Engineer: The target is an HU domain-containing protein from an unclassified Prevotella.

Target sequence: MIYYQIYQSQLKDSPSFGKYYARVISTNTLHVEELAQHMASHSLPMQKDFIAAVINATISCIKELCLDGKRVILDDLVSFGLSIKHKMGADTADDFSVAKNVDSVVLQAIGLGSFSKAMLSQQAKLRESGSYVSPRSGNVNPDETPDSGGSGGGGDNTDEGEGGGSLI

Starting minibinder: SDLDDKLEKLAKKLQKAYDDAKKSGSSSSSSSSSSSSDDAVEAAIAAAGPALLLYFIRRLREDDG

The two are predicted to dock like this:
Amino acid sequence: MIYYQIYQSQLKDSPSFGKYYARVISTNTLHVEELAQHMASHSLPMQKDFIAAVINATISCIKELCLDGKRVILDDLVSFGLSIKHKMGADTADDFSVAKNVDSVVLQAIGLGSFSKAMLSQQAKLRESGSYVSPRSGNVNPDETPDSGGSGGGGDNTDEGEGGGSLI
Amino acid sequence: SDLDDKLEKLAKKLQKAYDDAKKSGSSSSSSSSSSSSDDAVEAAIAAAGPALLLYFIRRLREDDG
Repeated sequence: MIYYQIYQSQLKDSPSFGKYYARVISTNTLHVEELAQHMASHSLPMQKDFIAAVINATISCIKELCLDGKRVILDDLVSFGLSIKHKMGADTADDFSVAKNVDSVVLQAIGLGSFSKAMLSQQAKLRESGSYVSPRSGNVNPDETPDSGGSGGGGDNTDEGEGGGSLI
Repeated sequence: SDLDDKLEKLAKKLQKAYDDAKKSGSSSSSSSSSSSSDDAVEAAIAAAGPALLLYFIRRLREDDG
């Protein structure tokens, strides 16, 4: 079961202003140690410390290979690669330089197979959380609304939330 | 398959080697004679890690599903 909270868009310069959207909430955040403990509690005959060592080694290898210009694919899970975020475009190809035009290198992670958007959307069960202050008519706390909107989704989720809304 | 059986045996061998290295090298003062065997175990986990992780994921999917 995936729980969501409803929020009202406060983006005054957007067509979304005043409209209501949903953000997914996580009850817990699990790190590698907790993931390894969970894996060990299943029928996997391995100790959690060893499972964690394998996961950490895999993470280090993926980073090393991506920084060596490779794309790493874990079949039926994810594709990892690096992409360029630009400060600005160059007017011509001869004017392009990393120093002028590149802002940063960012991780691209794309779900594959059973982790694709289509498969996850088919299997996911969504329910509104019963444990939050709903922004329904007449129940708006200005101090909570900006913090809940910003902290709950992170500013970037406003775009993805609107994009996710188009999938519904 | 034969690959799954080989990966299971490898995982059990590496887990035992890892546990043995932790037991002998877990003290902060063990910096001299056993460090080369610990480096070998860590290198083996790094080399086999991605394959072992994929094996773990498949094994868990079979048990859940």

Analyst: Every structure and outcome here is a computed prediction about the interface, not a measurement.

Engineer: The first round is A46S/P50K. Binder A46 grazes target A57 and C61, and P50 rests on target T58. Does this reduce affinity?

Analyst: Yes, predicted affinity falls sharply, with no reliable pose. A long, charged lysine may fit poorly where compact proline sat, though the serine could also contribute.

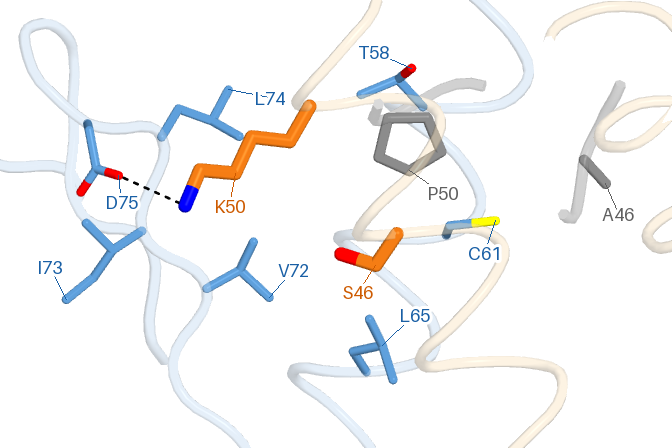
A46S/P50K near target T58, C61 and L74, with old side chains gray, new ones orange and target residues blue. The close-ups each come from a single predicted structure, whose polar contacts are dashed; only those that persist from model to model count as bonds in the text.

Engineer: Binder E8 brushes target M46, and A11 packs against it. Would E8W/A11E make a stronger or weaker binder?

Analyst: Much weaker, as modelled, and its placement is uncertain. Glutamate may put an unwelcome charge against the greasy methionine.

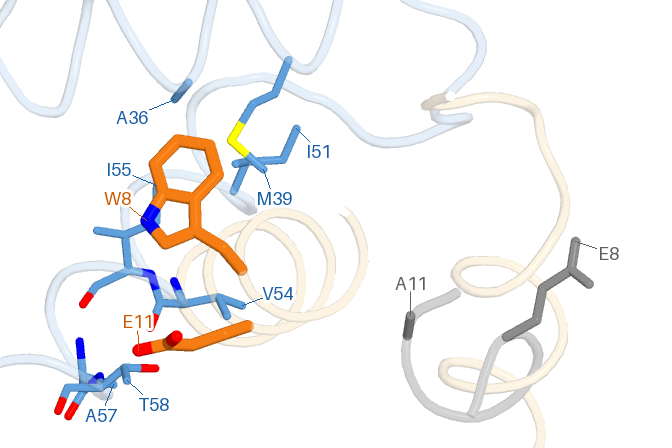
E8W/A11E overlaid on the parent's pose, with target M39, I51 and V54.

Engineer: Consider A48L/P50A. Binder A48 has no steady contact, while P50 lies on target T58. Worth it?

Analyst: Probably not; a large loss is predicted, without a trustworthy pose. Even a small, uncharged replacement for proline fares badly here, so the ring's shape may matter, unless the leucine is responsible.

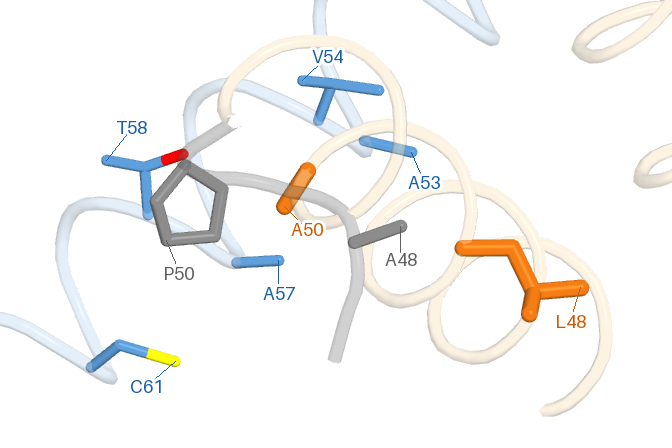
A48L/P50A overlaid on the parent's pose, with target A57, T58 and C61.

Engineer: Binder Q15 packs on target M46, Q47 and F50 and hydrogen-bonds to Q47's backbone. R61 forms a salt bridge with target D76. Does Q15Y/R61F improve complementarity?

Analyst: No, predicted binding worsens and the pose is uncertain. Phenylalanine cannot make that salt bridge, and tyrosine probably cannot mimic the amide's hydrogen bond.

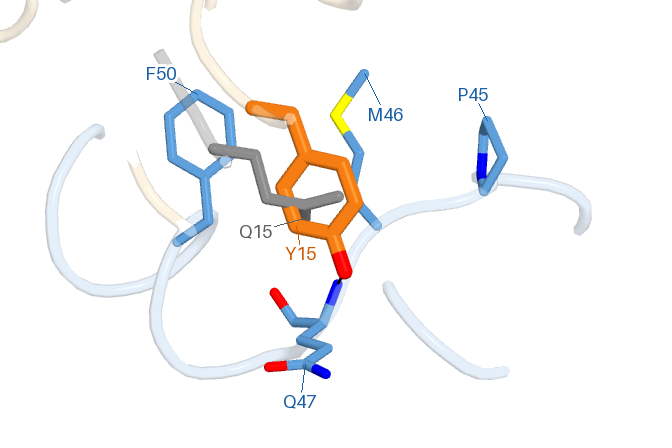
Q15Y with target M46, Q47 and F50.

Engineer: Binder E8 skims target M46, and G49's backbone hydrogen-bonds to target T58. How does E8F/G49H affect the thermodynamic favourability of binding?

Analyst: It drops steeply in the prediction, with no dependable pose. Glycine may allow a close approach that histidine blocks, but both rounds with an aromatic at position 8 also fare badly.

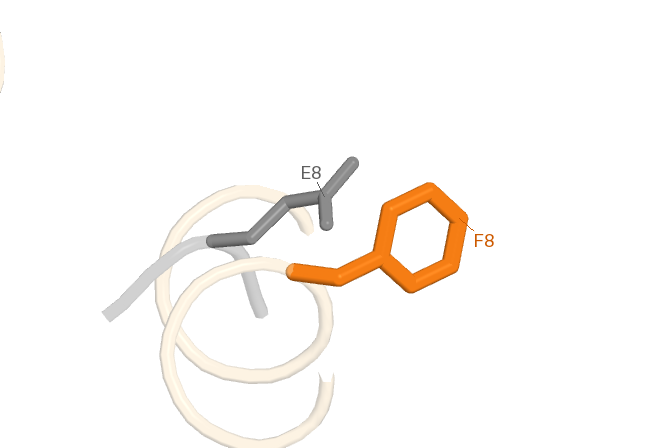
E8F overlaid on the parent's pose, with no target residue near enough to draw.

Engineer: Binder D19 just reaches target Q47, and D38 has no regular partner. Does D19Q/D38L weaken or strengthen binding?

Analyst: It strengthens predicted binding, so this becomes the parent. Q19 packs against and hydrogen-bonds to target Q47. L38 finds no partner, and binder D63 loses its packing on target S43. Glutamine's reach is a plausible cause, as is shedding negative charge near target D49, though neither mutation is isolated.

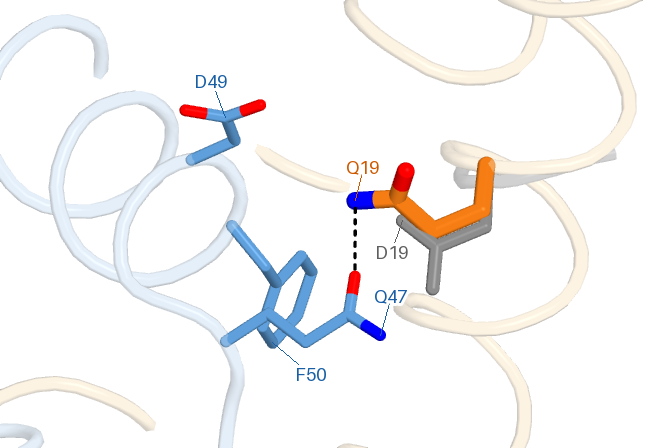
D19Q with target Q47, D49 and F50.

Engineer: Binder L52 sits on target V54, and L53 on target T58. Does L52V/L53N reduce affinity?

Analyst: Yes, heavily in the model, and no convincing pose emerges. Valine is shorter and asparagine polar, so both probably give up hydrophobic packing on the target's helix.

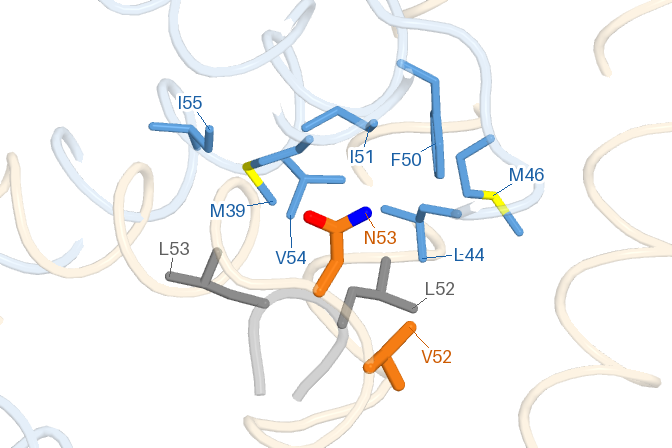
L52V/L53N overlaid on the parent's pose, with target F50, V54 and I55.

Engineer: Binder F56 nestles among target M39, L44, M46, F50, I51 and V54, while L60 touches target M39 and H42. Is F56L/L60K stronger or weaker?

Analyst: Far weaker by prediction, with no settled pose. Leucine probably underfills the ring's hydrophobic pocket, and lysine brings charge to its rim.

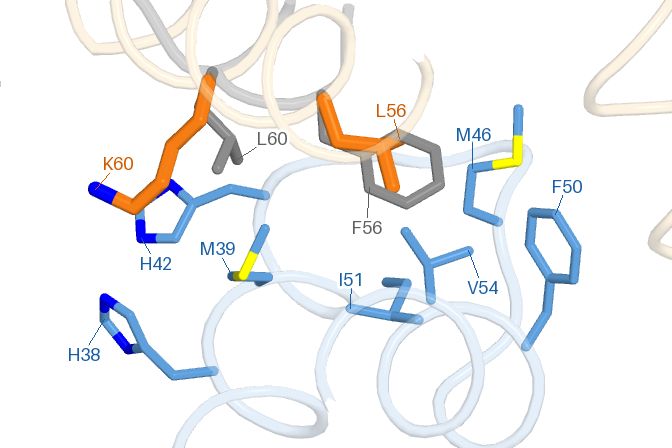
F56L/L60K with target M39, H42, F50 and V54.

Engineer: Next is S36L/L53F. Binder S36 makes no lasting contact, and L53 packs on target T58. Worth making?

Analyst: Probably, yes. A gain is predicted, and this is the new parent. F53 keeps target T58 and adds I55, while L36 stays unengaged. The larger ring likely covers more hydrophobic surface, though an indirect effect of L36 remains possible.

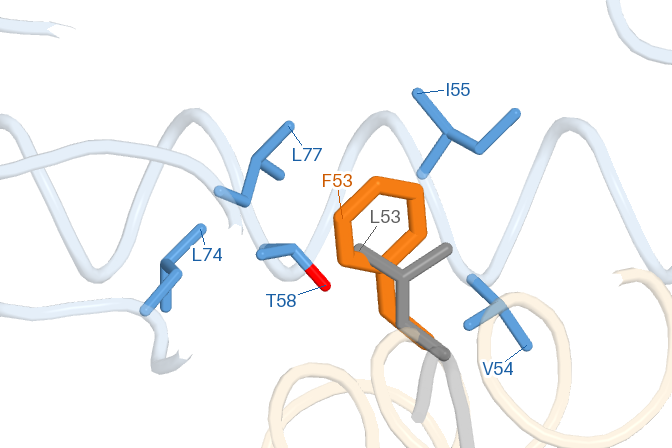
L53F with target I55, T58 and L74.

Engineer: Binder I45 lies against target F50, A53 and V54, and P50 now rests on target C61. Does I45M/P50L improve complementarity?

Analyst: No, modelled binding is much worse and the pose is doubtful. Flexible methionine may fit less snugly than isoleucine, and hydrophobicity alone may not replace proline's shape.

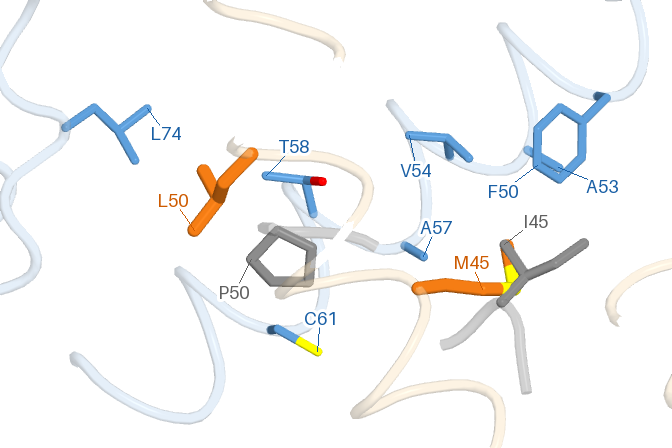
I45M/P50L with target F50, V54, T58 and C61.

Engineer: Binder Q19 packs on and hydrogen-bonds to target Q47. R61 packs on target D76, with a salt bridge and a hydrogen bond to its backbone. What does Q19L/R61Y do to the favourability of binding?

Analyst: It goes down in the prediction. L19 keeps the packing but loses the hydrogen bond, and Y61 only grazes target D76, S114 and F115. Both sites seem to reward polar pairing over bulk.

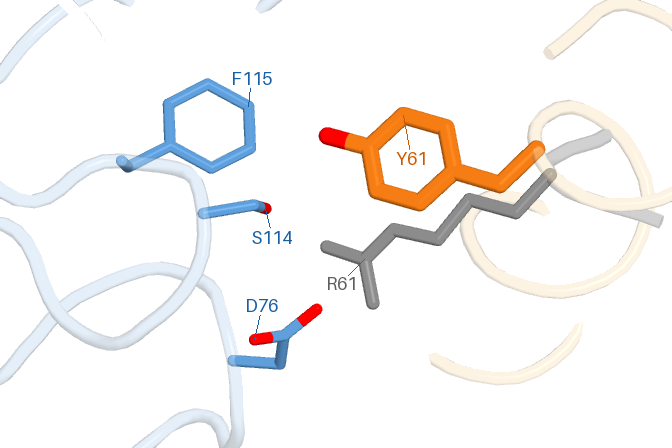
R61Y with target D76, S114 and F115.

Engineer: Binder K22 forms a salt bridge with target D49, and F56 fills the pocket around target M39, F50 and V54. Does K22E/F56G weaken or strengthen binding?

Analyst: It greatly weakens predicted binding, leaving no credible pose. Glycine would empty the pocket and glutamate would face a like charge; either could suffice.

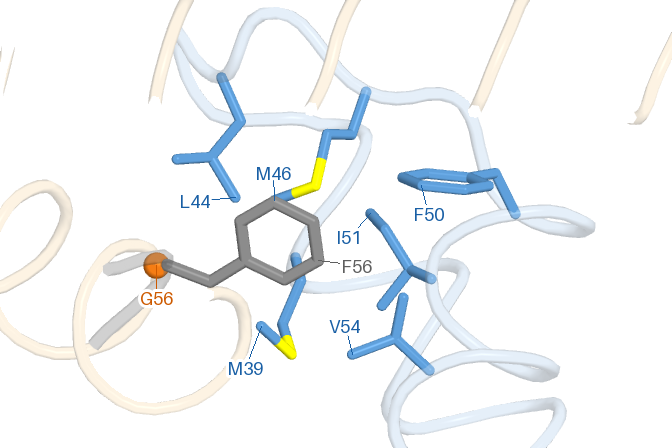
F56G with target M39, L44, M46, F50, I51 and V54.

Engineer: Binder P50 packs on target C61, and L54 lightly touches target L74. Does P50T/L54I reduce affinity?

Analyst: Yes, the computed drop is large. T50 loses C61 and only skims target T58 and L74, while I54 stays marginal. Every proline replacement so far accompanies a large loss, which suggests it matters, although each comes with another mutation.

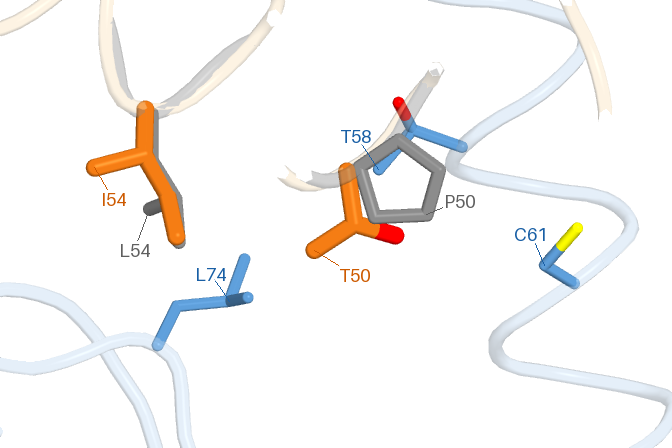
P50T/L54I with target T58, C61 and L74.

Engineer: Binder Y18 lies on target D49 and F50, and D63 is back against target S43. Is Y18L/D63R stronger or weaker?

Analyst: Much weaker in the model, with an unreliable pose. Leucine may not reproduce tyrosine's broad aromatic contact with F50. The arginine's share is unclear.

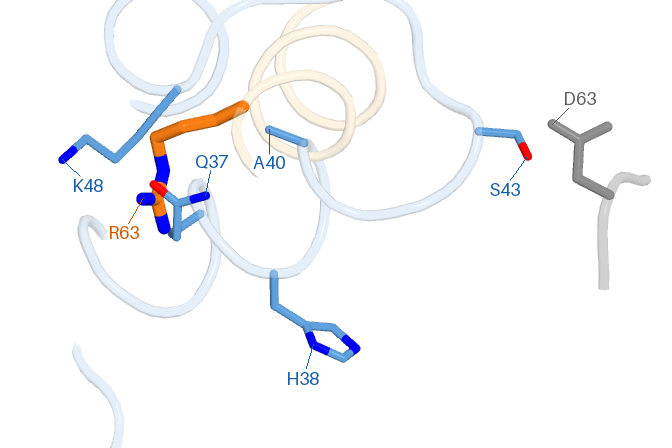
D63R overlaid on the parent's pose, with target H38, A40 and S43.

Engineer: Take Q15N/L54M. Binder Q15 touches target M46, Q47 and F50 and bonds to Q47's backbone, while L54 hardly reaches target L74. Worth it?

Analyst: Probably, yes. Binding is predicted to improve, and this becomes the parent. N15 stops packing on Q47 but keeps the backbone bond, M46 and F50. M54 now packs on L74, and binder Q19 gains a hydrogen bond to target D49. Methionine's reach may succeed where leucine and isoleucine fall short, and the shorter amide may let Q19 settle.

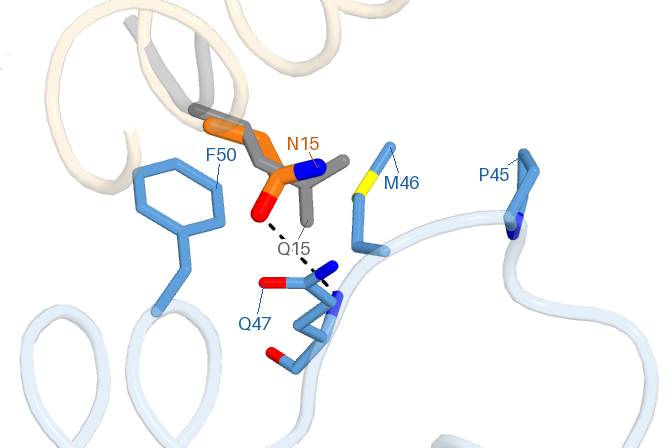
Q15N with target M46, Q47 and F50.

Engineer: Neither binder L3 nor S37 contacts the target steadily. Does L3Y/S37L improve complementarity?

Analyst: No, predicted binding is about the same, so the parent stays. Binder F53 picks up target L74, but neither new side chain engages the target, which probably explains the flat result.

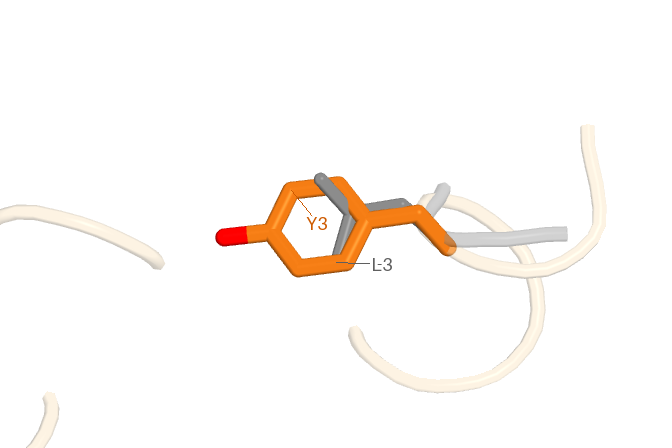
L3Y, with no target residue near enough to draw.

Engineer: Binder I45 packs on target F50, A53 and V54, and D63 brushes target H42 and S43. How does I45V/D63E affect the favourability of binding?

Analyst: It goes down, as computed. V45 keeps the same partners, and E63 packs on H42 and hydrogen-bonds to S43, but binder Q19 loses its bond to target D49. That loss or valine's smaller volume may count, though the contacts don't clearly explain the result.

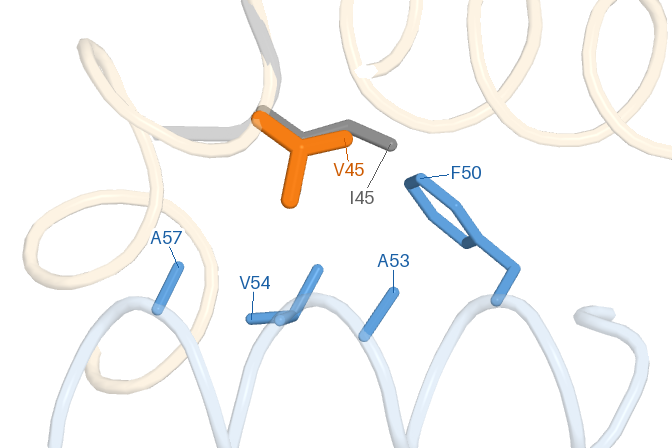
I45V with target F50, A53 and V54.

Engineer: Which design is best overall?

Analyst: The one carrying Q15N/D19Q/S36L/D38L/L53F/L54M. It is predicted to bind far better than the start, with a confidently modelled interface.

Final sequence: SDLDDKLEKLAKKLNKAYQDAKKSGSSSSSSSSSSLSLDAVEAAIAAAGPALFMYFIRRLREDDG

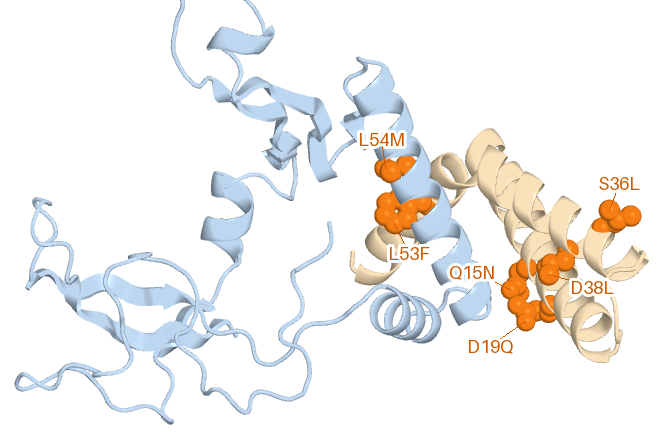
The final complex, with the target pale blue, the binder pale orange and side chains that differ from the start as orange spheres.

Engineer: What does this target want from a binder?

Analyst: The predictions favor a hydrophobic core with polar partners at its edges, though paired mutations make each position's role an inference. On the binder's second helix, F56 fills the pocket around target M39, F50 and V54, supported by I45, L52 and L60. G49 and P50 sit close against target T58, F53 covers target I55, and M54 reaches target L74. On the first helix, small A11 meets target M46, while L14 and aromatic Y18 cover target F50.

At the edges, the models favor amides at binder positions 15 and 19 for target Q47, and positive charges at 22 and 61 for target D49 and D76. They argue against shrinking the core side chains or making them polar, replacing G49 or P50, and trading polar partners for hydrophobic bulk.